Biochemist: The target is 3-deoxy-D-manno-octulosonate 8-phosphate phosphatase from Chlorobiaceae.

Its sequence is: MSSFQFFGMQPYQADPSSQINAALDSIKALVISLDGVLTSGVITLDGEGREMPTLFARDLAGLREALRLGMKVAIIAGRQAGAFRQMLEATGPIDLFLDGEERLDAYEAFKSRHGLQDDECACIADDIDDLELLKKAGLPVTPINGAEYLRNRVAYISVFEGGRGCVREIVEMVLDHQGRWKYSEKQAQG

The starting minibinder is: NKILKFQIKFLERIQFIVQAAYVKINDYLKEKGFEEEREFLKKERRKIHKFLRKQIKALFKKLAQ

Predicted structure:
């Protein structure tokens, strides 16, 4: 029997598909891991050991629109990543956790700051360090190149790789589902 | 309405199955280096997901009436 299971169809809690679509209406916040989600996961250093940030313009444009519409955004590095601060601050009012904060502590602080519940948060993460956070989030997501372990544990797997449009996809999906994405055919049609 | 709820549930199940299949096929194509086929698969997966999401949302609207 186990040899005939369809790959990726492991025993999952009942009705995972209804969780995805119902959750989308409730999402008011994005919680985004820095490495491997907003970035490609490659860490580039100059000759003096300073990190050289590289971010994907379409992901940033998606975040700008989400922020404009009042969505709350947290970016959690889980390490010292201050090199990203200036560029991310220029994008909008993002809660930045770039000083090695513990991931769950950052998540709880973010929720408390904005009066958020777990089911109002979409979490995008690529590695096992975020597993406990993903278990709490109302919409757990990973990029297509996220850790294989996570891809069996999330509600949605982006068709884009980290640092190459996965954040943009989730912004579009949430806002389009809510009828708030300005380029949505659904909103134009009514 | 029981019929509308059944339709939503069925389409959401298909949505989940499509994702599971996509991941497995994508991983195979990546391992074998079939990058053109991977790009085609990605585009088709996005079309299917968007179509199903649109249908499910429409059914939720009918259910709310």
């Amino acid at each position: 029997m186990s040899s005939f299971q369809f790959f990726g169809m492991q025993p999952y809690q009942a009705d995972p598909s209804s969780q995805i679509n119902a959750a989308l209406d409730s999402i008011k916040a994005l919680v985004i891991s820095l490495d491997g989600v907003l970035t490609s996961g490659v860490i580039t250093l100059d000759g003096e050991g300073r990190e050289m940030p590289t971010l994907f313009a379409r992901d940033l444009a998606g975040l700008r629109e989400a922020l404009r519409l009042g969505m709350k955004v947290a970016i959690i590095a889980g390490r010292q990543a201050g090199a990203f601060r200036q560029m991310l601050e220029a994008t909008g009012p993002i809660d930045l956790f770039l000083d090695g904060e513990e991931r769950l502590d950052a998540y709880e602080a973010f929720k408390s700051r904005h009066g958020l519940q777990d089911d109002e948060c979409a979490c995008i993460a690529d590695d096992i360090d975020d597993l406990e956070l993903l278990k709490k989030a109302g919409l757990p997501v990973t990029p297509i190149n996220g850790a294989e372990y996570l891809r069996n544990r999330v509600a949605y797997i982006s068709v884009f790789e980290g640092g190459r449009g996965c954040v943009r996809e989730i912004v579009e999906m949430v806002l389009d589902h809510q009828g708030r994405w300005k380029y949505s055919e659904k909103q134009a049609q009514g | 309405n029981k019929i509308l709820k059944f339709q939503i549930k069925f389409l959401e199940r298909i949505q989940f199955i499509v994702q599971a299949a996509y991941v497995k096929i994508n991983d195979y194509l990546k391992e074998k280096g079939f990058e053109e086929e991977r790009e085609f698969l990605k585009k088709e997966r996005r079309k299917i997901h968007k179509f199903l999401r649109k249908q499910i949302k429409a059914l939720f609207k009918k259910l709310a009436q």

Structural biologist: All the structures and binding outcomes we discuss are computed predictions, not measurements.

Biochemist: What does lysine in place of the binder's Arg13 do in the first round?

Structural biologist: Predicted affinity is essentially unchanged, so the starting design remains the current lead. On helix 1, the arginine only grazes target Ser17, and the lysine only grazes target Asp15. Two contacts elsewhere disappear, but the charge is preserved at what seems a peripheral position.

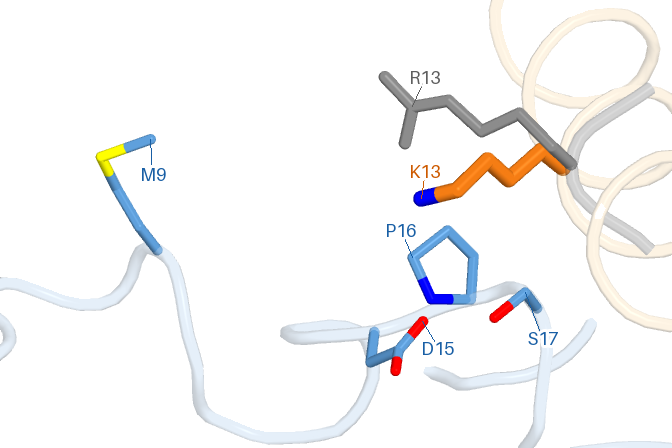
Lysine in place of Arg13, with the old side chain gray, the new one orange, and target residues, including Asp15 and Ser17, blue. Each close-up shows one of several predicted models, with close polar atoms joined by dashes; the text follows the consensus of the predictions, so the two can differ.

Biochemist: And tyrosine in place of Lys57, on helix 2?

Structural biologist: Predicted affinity decreases. The lysine forms a salt bridge with target Asp25, rests against target His177 and hydrogen-bonds to its backbone. The variant cannot be placed reliably, but losing the positive charge beside Asp25 is a plausible cause.

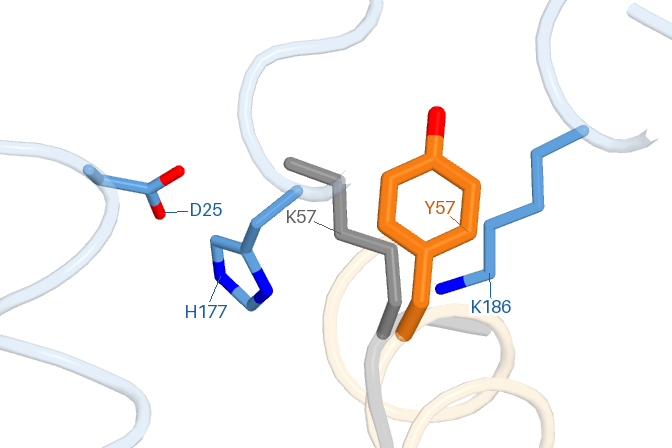
Tyrosine in place of Lys57, overlaid on the earlier pose, with target Asp25 and His177.

Biochemist: What about lysine in place of Glu12, methionine in place of Gln19 and leucine in place of Lys42?

Structural biologist: The predicted effect is strongly negative, and the pose is uncertain. In the current lead, Glu12 hydrogen-bonds with target Ser17 and Asn21, Gln19 with the backbone of target Ala155 and Ile157, and Lys42 lies against target Val159. Methionine cannot reproduce glutamine's bonds, though any of the substitutions could contribute.

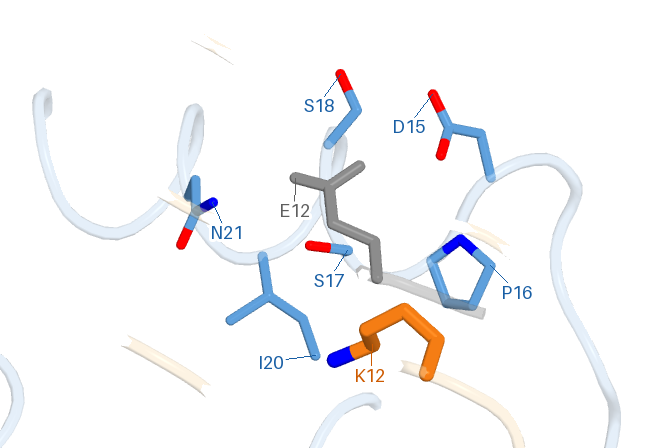
Lysine in place of Glu12, with target Asp15, Ser17, Ser18 and Asn21.

Biochemist: How does aspartate in place of Ile56 fare?

Structural biologist: Predicted affinity decreases. This helix 2 isoleucine sits against target Asn21. No dependable pose emerges for the variant, but a shorter, charged side chain probably packs less well and costs more to remove from water.

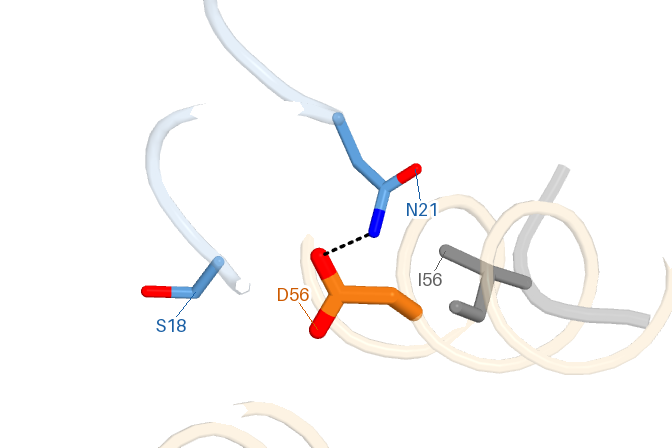
Aspartate in place of Ile56, with target Ser18 and Asn21.

Biochemist: And lysine in place of Arg53?

Structural biologist: Predicted affinity decreases sharply. From helix 2, the arginine lies on target Met173 and pairs with target Asp176. Lysine keeps the charge, so arginine's reach or its broad, flat tip may matter, although the variant's placement is too uncertain to show this.

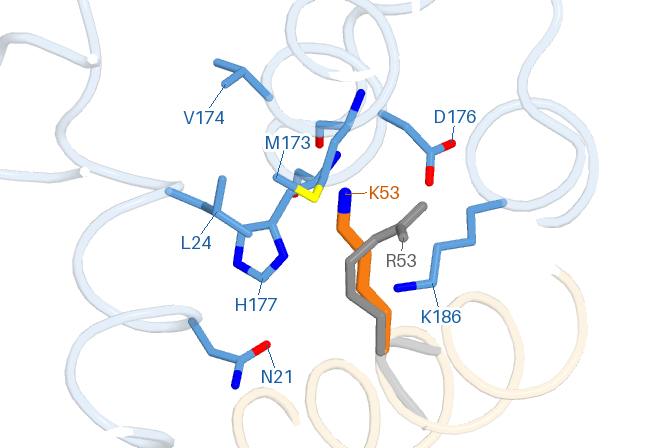
Lysine in place of Arg53, overlaid on the earlier pose, with target Met173 and Asp176.

Biochemist: The next round has tyrosine in place of Glu12, tryptophan in place of Gln19 and tryptophan in place of Arg46. What happens?

Structural biologist: There is a large negative predicted effect, with no trustworthy pose. The substitutions remove the hydrogen-bonding side chains of Glu12 and Gln19, along with Arg46, which lies across target Val159 and Phe160. The bulky rings may not fit, but their effects cannot be separated.

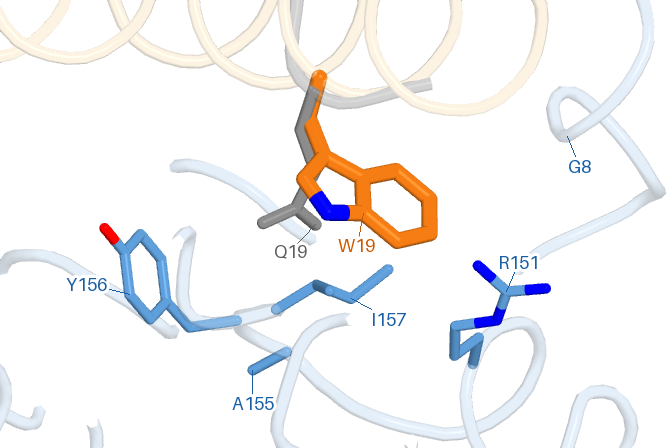
Tryptophan in place of Gln19, overlaid on the earlier pose, with target Ala155, Tyr156 and Ile157.

Biochemist: What about arginine in place of Lys42?

Structural biologist: Predicted affinity increases, and this becomes the current lead. Where the helix 2 lysine touches only target Val159, arginine also reaches Phe160 in the same loop. Its flat guanidinium group probably offers more packing surface while keeping the charge.

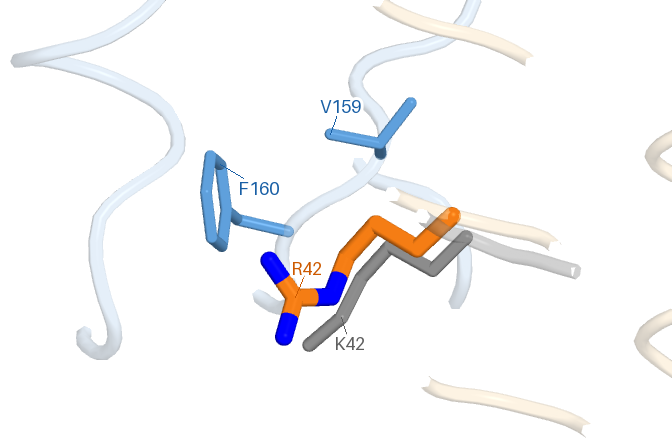
Arginine in place of Lys42, with target Val159 and Phe160.

Biochemist: On that background, what do leucine in place of Glu12, histidine in place of Phe16 and glutamine in place of Asp27 do?

Structural biologist: Predicted affinity decreases greatly, leaving the pose unresolved. Along helix 1 of the current lead, Glu12 meets target Ser18, Phe16 meets target Ser17, and Asp27 forms a salt bridge with target Arg151. Neutral glutamine cannot keep that charge pair, which may be part of the cost.

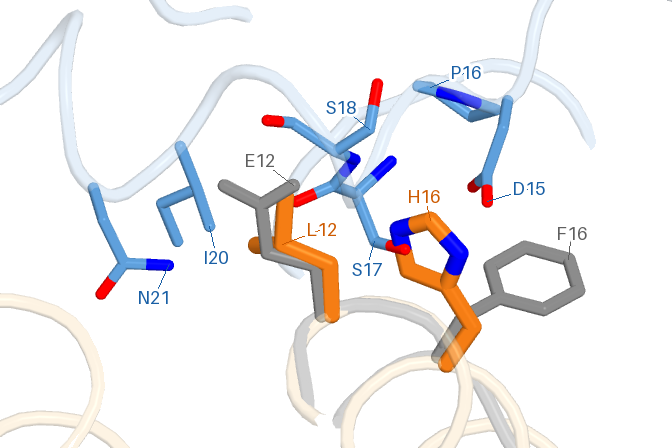
Histidine in place of Phe16 and leucine in place of Glu12, overlaid on the earlier pose, with target Ser17 and Ser18.

Biochemist: And leucine in place of Gln19, alone?

Structural biologist: The predicted effect is negative. Glutamine nestles against target Tyr156 and Ile157 while bonding to the target's backbone. With leucine, the binder adopts a different pose, setting this residue against target Phe97, Glu101, Asp105 and Ala109. That suggests the amide's hydrogen bonds help locate helix 1.

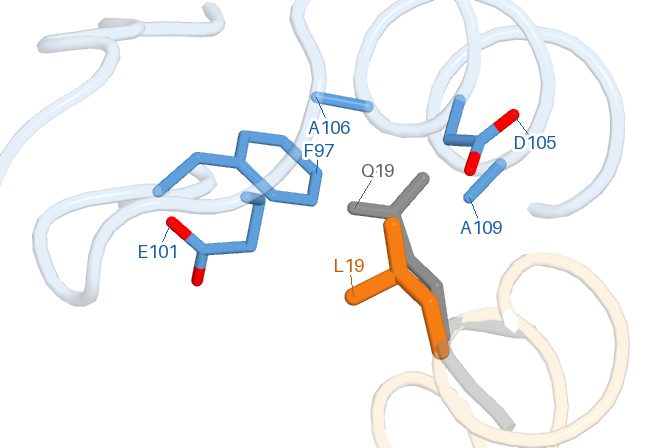
Leucine in place of Gln19, with the old binder overlaid on the new pose beside target Phe97, Glu101, Asp105 and Ala109.

Biochemist: How about leucine in place of Glu12, isoleucine in place of Tyr22 and histidine in place of Lys30?

Structural biologist: Together they decrease predicted affinity steeply. In the current lead, Glu12 contacts target Ser18, Tyr22 leans on target Val159, and Lys30 pairs with target Glu161. Losing the ring or the salt bridge could matter, but without a reliable pose the cause stays open.

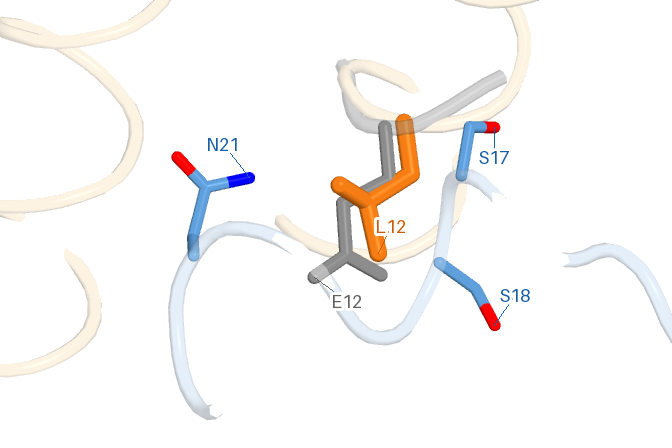
Leucine in place of Glu12, overlaid on the earlier pose, with target Ser17, Ser18 and Asn21.

Biochemist: What comes of tyrosine in place of Phe16, phenylalanine in place of Tyr22 and histidine in place of Asn26?

Structural biologist: The predicted effect is positive, and all three enter the current lead. As the binder shifts, residue 16 moves from target Ser17 to Ala14. Phe22 keeps target Val159 and adds Ile144, and His26 settles against that same isoleucine, which asparagine only brushes. Covering these nonpolar loop residues may help, but no single substitution can take the credit.

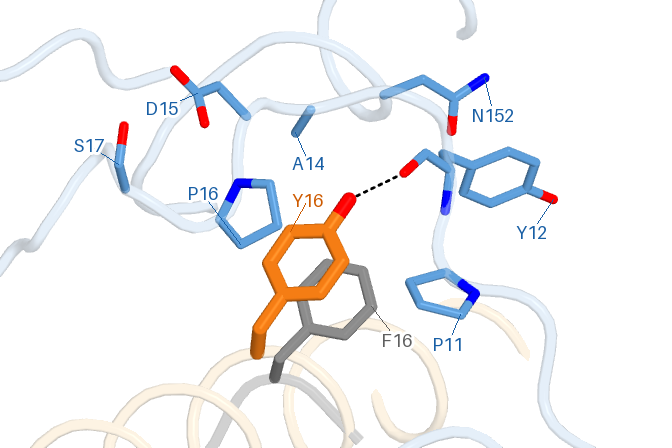
Tyrosine in place of Phe16, with target Tyr12, Ala14, Asp15 and Ser17.

Biochemist: And isoleucine in place of Glu12?

Structural biologist: Predicted affinity holds about level, so the current lead stays. The glutamate now touches the target's Gln19, whereas isoleucine skims target Ser18. The pose shifts, with binder Val23 gaining contact with target Ile144 as binder Phe22 loses it. The glutamate appears dispensable in this background.

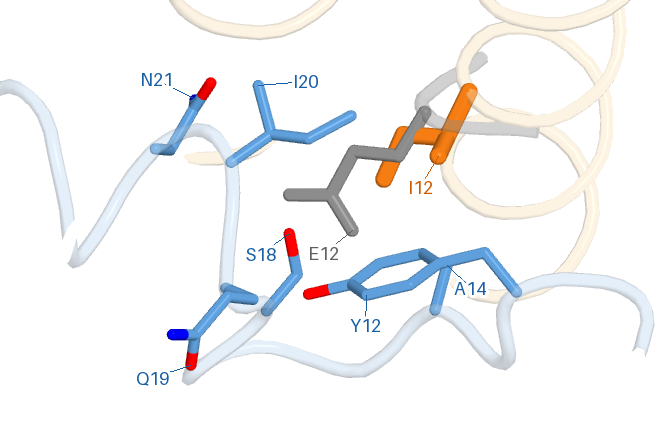
Isoleucine in place of Glu12, with target Ser18 and Gln19.

Biochemist: What does tyrosine in place of Arg45 do?

Structural biologist: It increases predicted affinity and joins the current lead. The helix 2 arginine contacts target Tyr156 and Val159 and bonds to the backbone of target Ile157, while tyrosine keeps only Val159. In the shifted pose, binder Tyr16 gains target Asp15, but the losses include binder Arg53's salt bridge to target Asp176 and binder Phe22's contact with target Ile144. The contacts do not explain the gain.

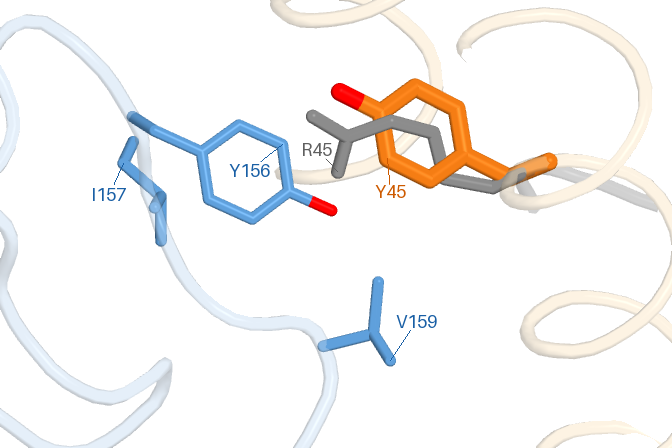
Tyrosine in place of Arg45, with target Tyr156, Ile157 and Val159.

Biochemist: How does the round with valine in place of Ile17, histidine in place of Lys57 and tryptophan in place of Phe60 go?

Structural biologist: Its predicted effect is negative. Neither side chain at position 17 engages the target consistently. His57 still touches target His177 but loses the backbone bond, and offers target Asp25 a hydrogen bond instead of a salt bridge. Trp60 loses phenylalanine's contact with target Asn21. Either helix 2 substitution could be responsible.

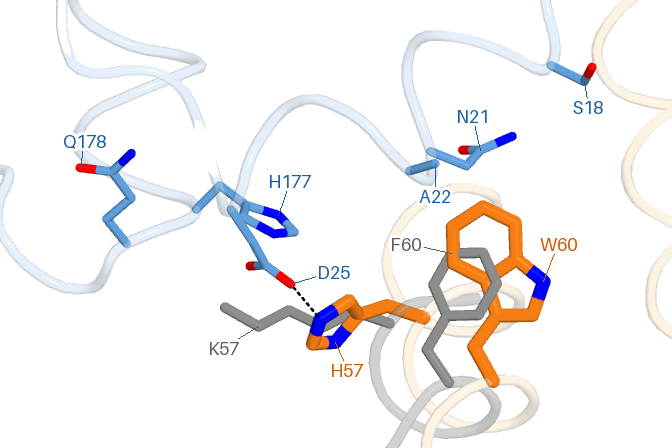
Histidine in place of Lys57 and tryptophan in place of Phe60, with target Asn21, Asp25 and His177.

Biochemist: And tyrosine in place of Lys9, valine in place of Arg42 and leucine in place of His49?

Structural biologist: Predicted affinity decreases by a wide margin. Position 9 loses target Tyr12, position 42 loses target Phe160 and a hydrogen bond to the backbone of target Val159, and position 49 keeps target Tyr156 but loses Ile20. The binder also shifts, breaking salt bridges to target Asp25 and Asp176, so the cost is probably spread widely.

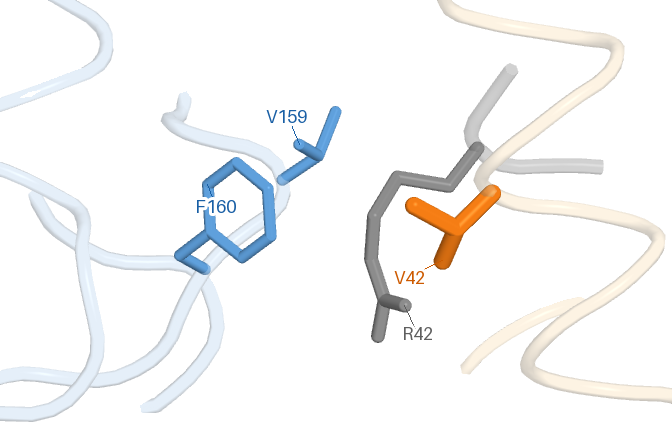
Valine in place of Arg42, with target Val159 and Phe160.

Biochemist: What about tyrosine in place of Lys50?

Structural biologist: The predicted effect is negative. In the current lead, this helix 2 lysine supplies the salt bridge to target Asp176, which tyrosine hardly contacts. Binder Phe60 also leaves target Asn21. Helix 1 gains contacts, but apparently not enough to offset these losses.

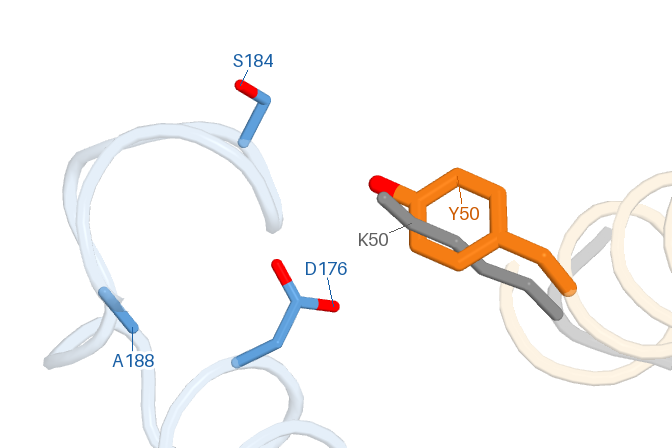
Tyrosine in place of Lys50, with target Asp176 and Ser184.

Biochemist: And threonine in place of Lys57?

Structural biologist: Predicted affinity decreases sharply. Short, neutral threonine loses target Asp25 and scarcely reaches target His177. The pose shifts, and binder Arg53 takes over target Asp176 from Lys50. The substitutions at position 57 together suggest that both charge and length matter.

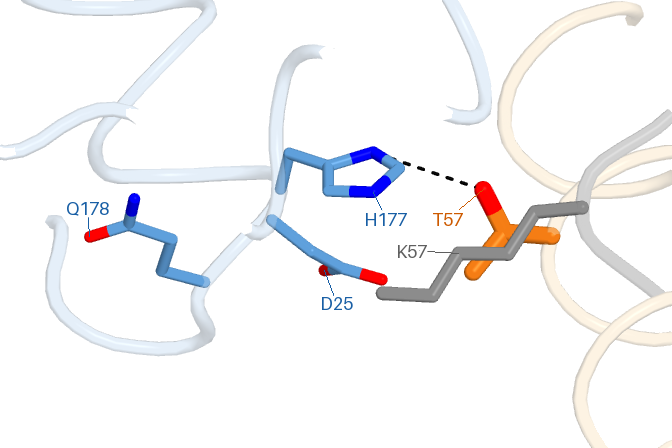
Threonine in place of Lys57, with target Asp25 and His177.

Biochemist: Which design comes out best overall?

Structural biologist: The current lead, carrying Tyr16, Phe22, His26, Arg42 and Tyr45. Its predicted affinity is far above the starting design's, and its interface is modelled with confidence.

Its sequence is: NKILKFQIKFLERIQYIVQAAFVKIHDYLKEKGFEEEREFLRKEYRKIHKFLRKQIKALFKKLAQ

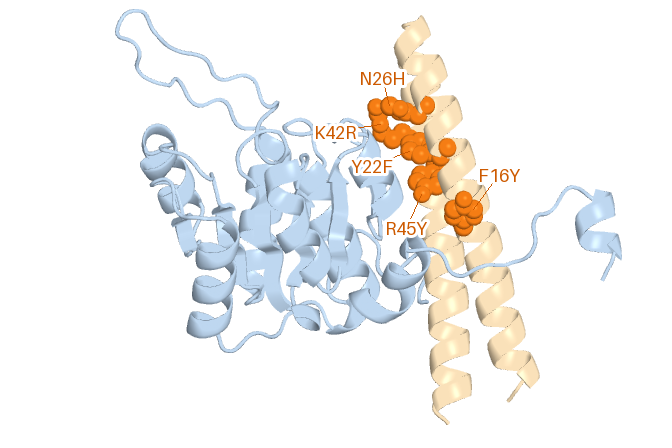
The whole final complex, with the target pale blue, the binder pale orange, and side chains that differ from the start as orange spheres.

Biochemist: So what does this target want from a binder?

Structural biologist: On helix 2, the predictions favor long, positive side chains: Lys57 for target Asp25 and His177, Lys50 for target Asp176, Arg53 against target Met173, and Arg42 across target Val159 and Phe160. They also favor isoleucine over aspartate at 56, beside target Asn21, and tyrosine over arginine at 45, for unclear reasons.

On helix 1, they favor polar Gln19 beside target Ile157 and, as a set, Tyr16, Phe22 and His26, whose rings meet target Asp15, Val159 and Ile144 respectively. Binder Asp27 and Lys30 complement target Arg151 and Glu161, though neither is varied alone. Position 12 tolerates isoleucine, and position 13 lysine.

The predictions argue against neutralizing Lys50 or Lys57, putting a nonpolar side chain at 19, or treating lysine and arginine as interchangeable where they pack against the target.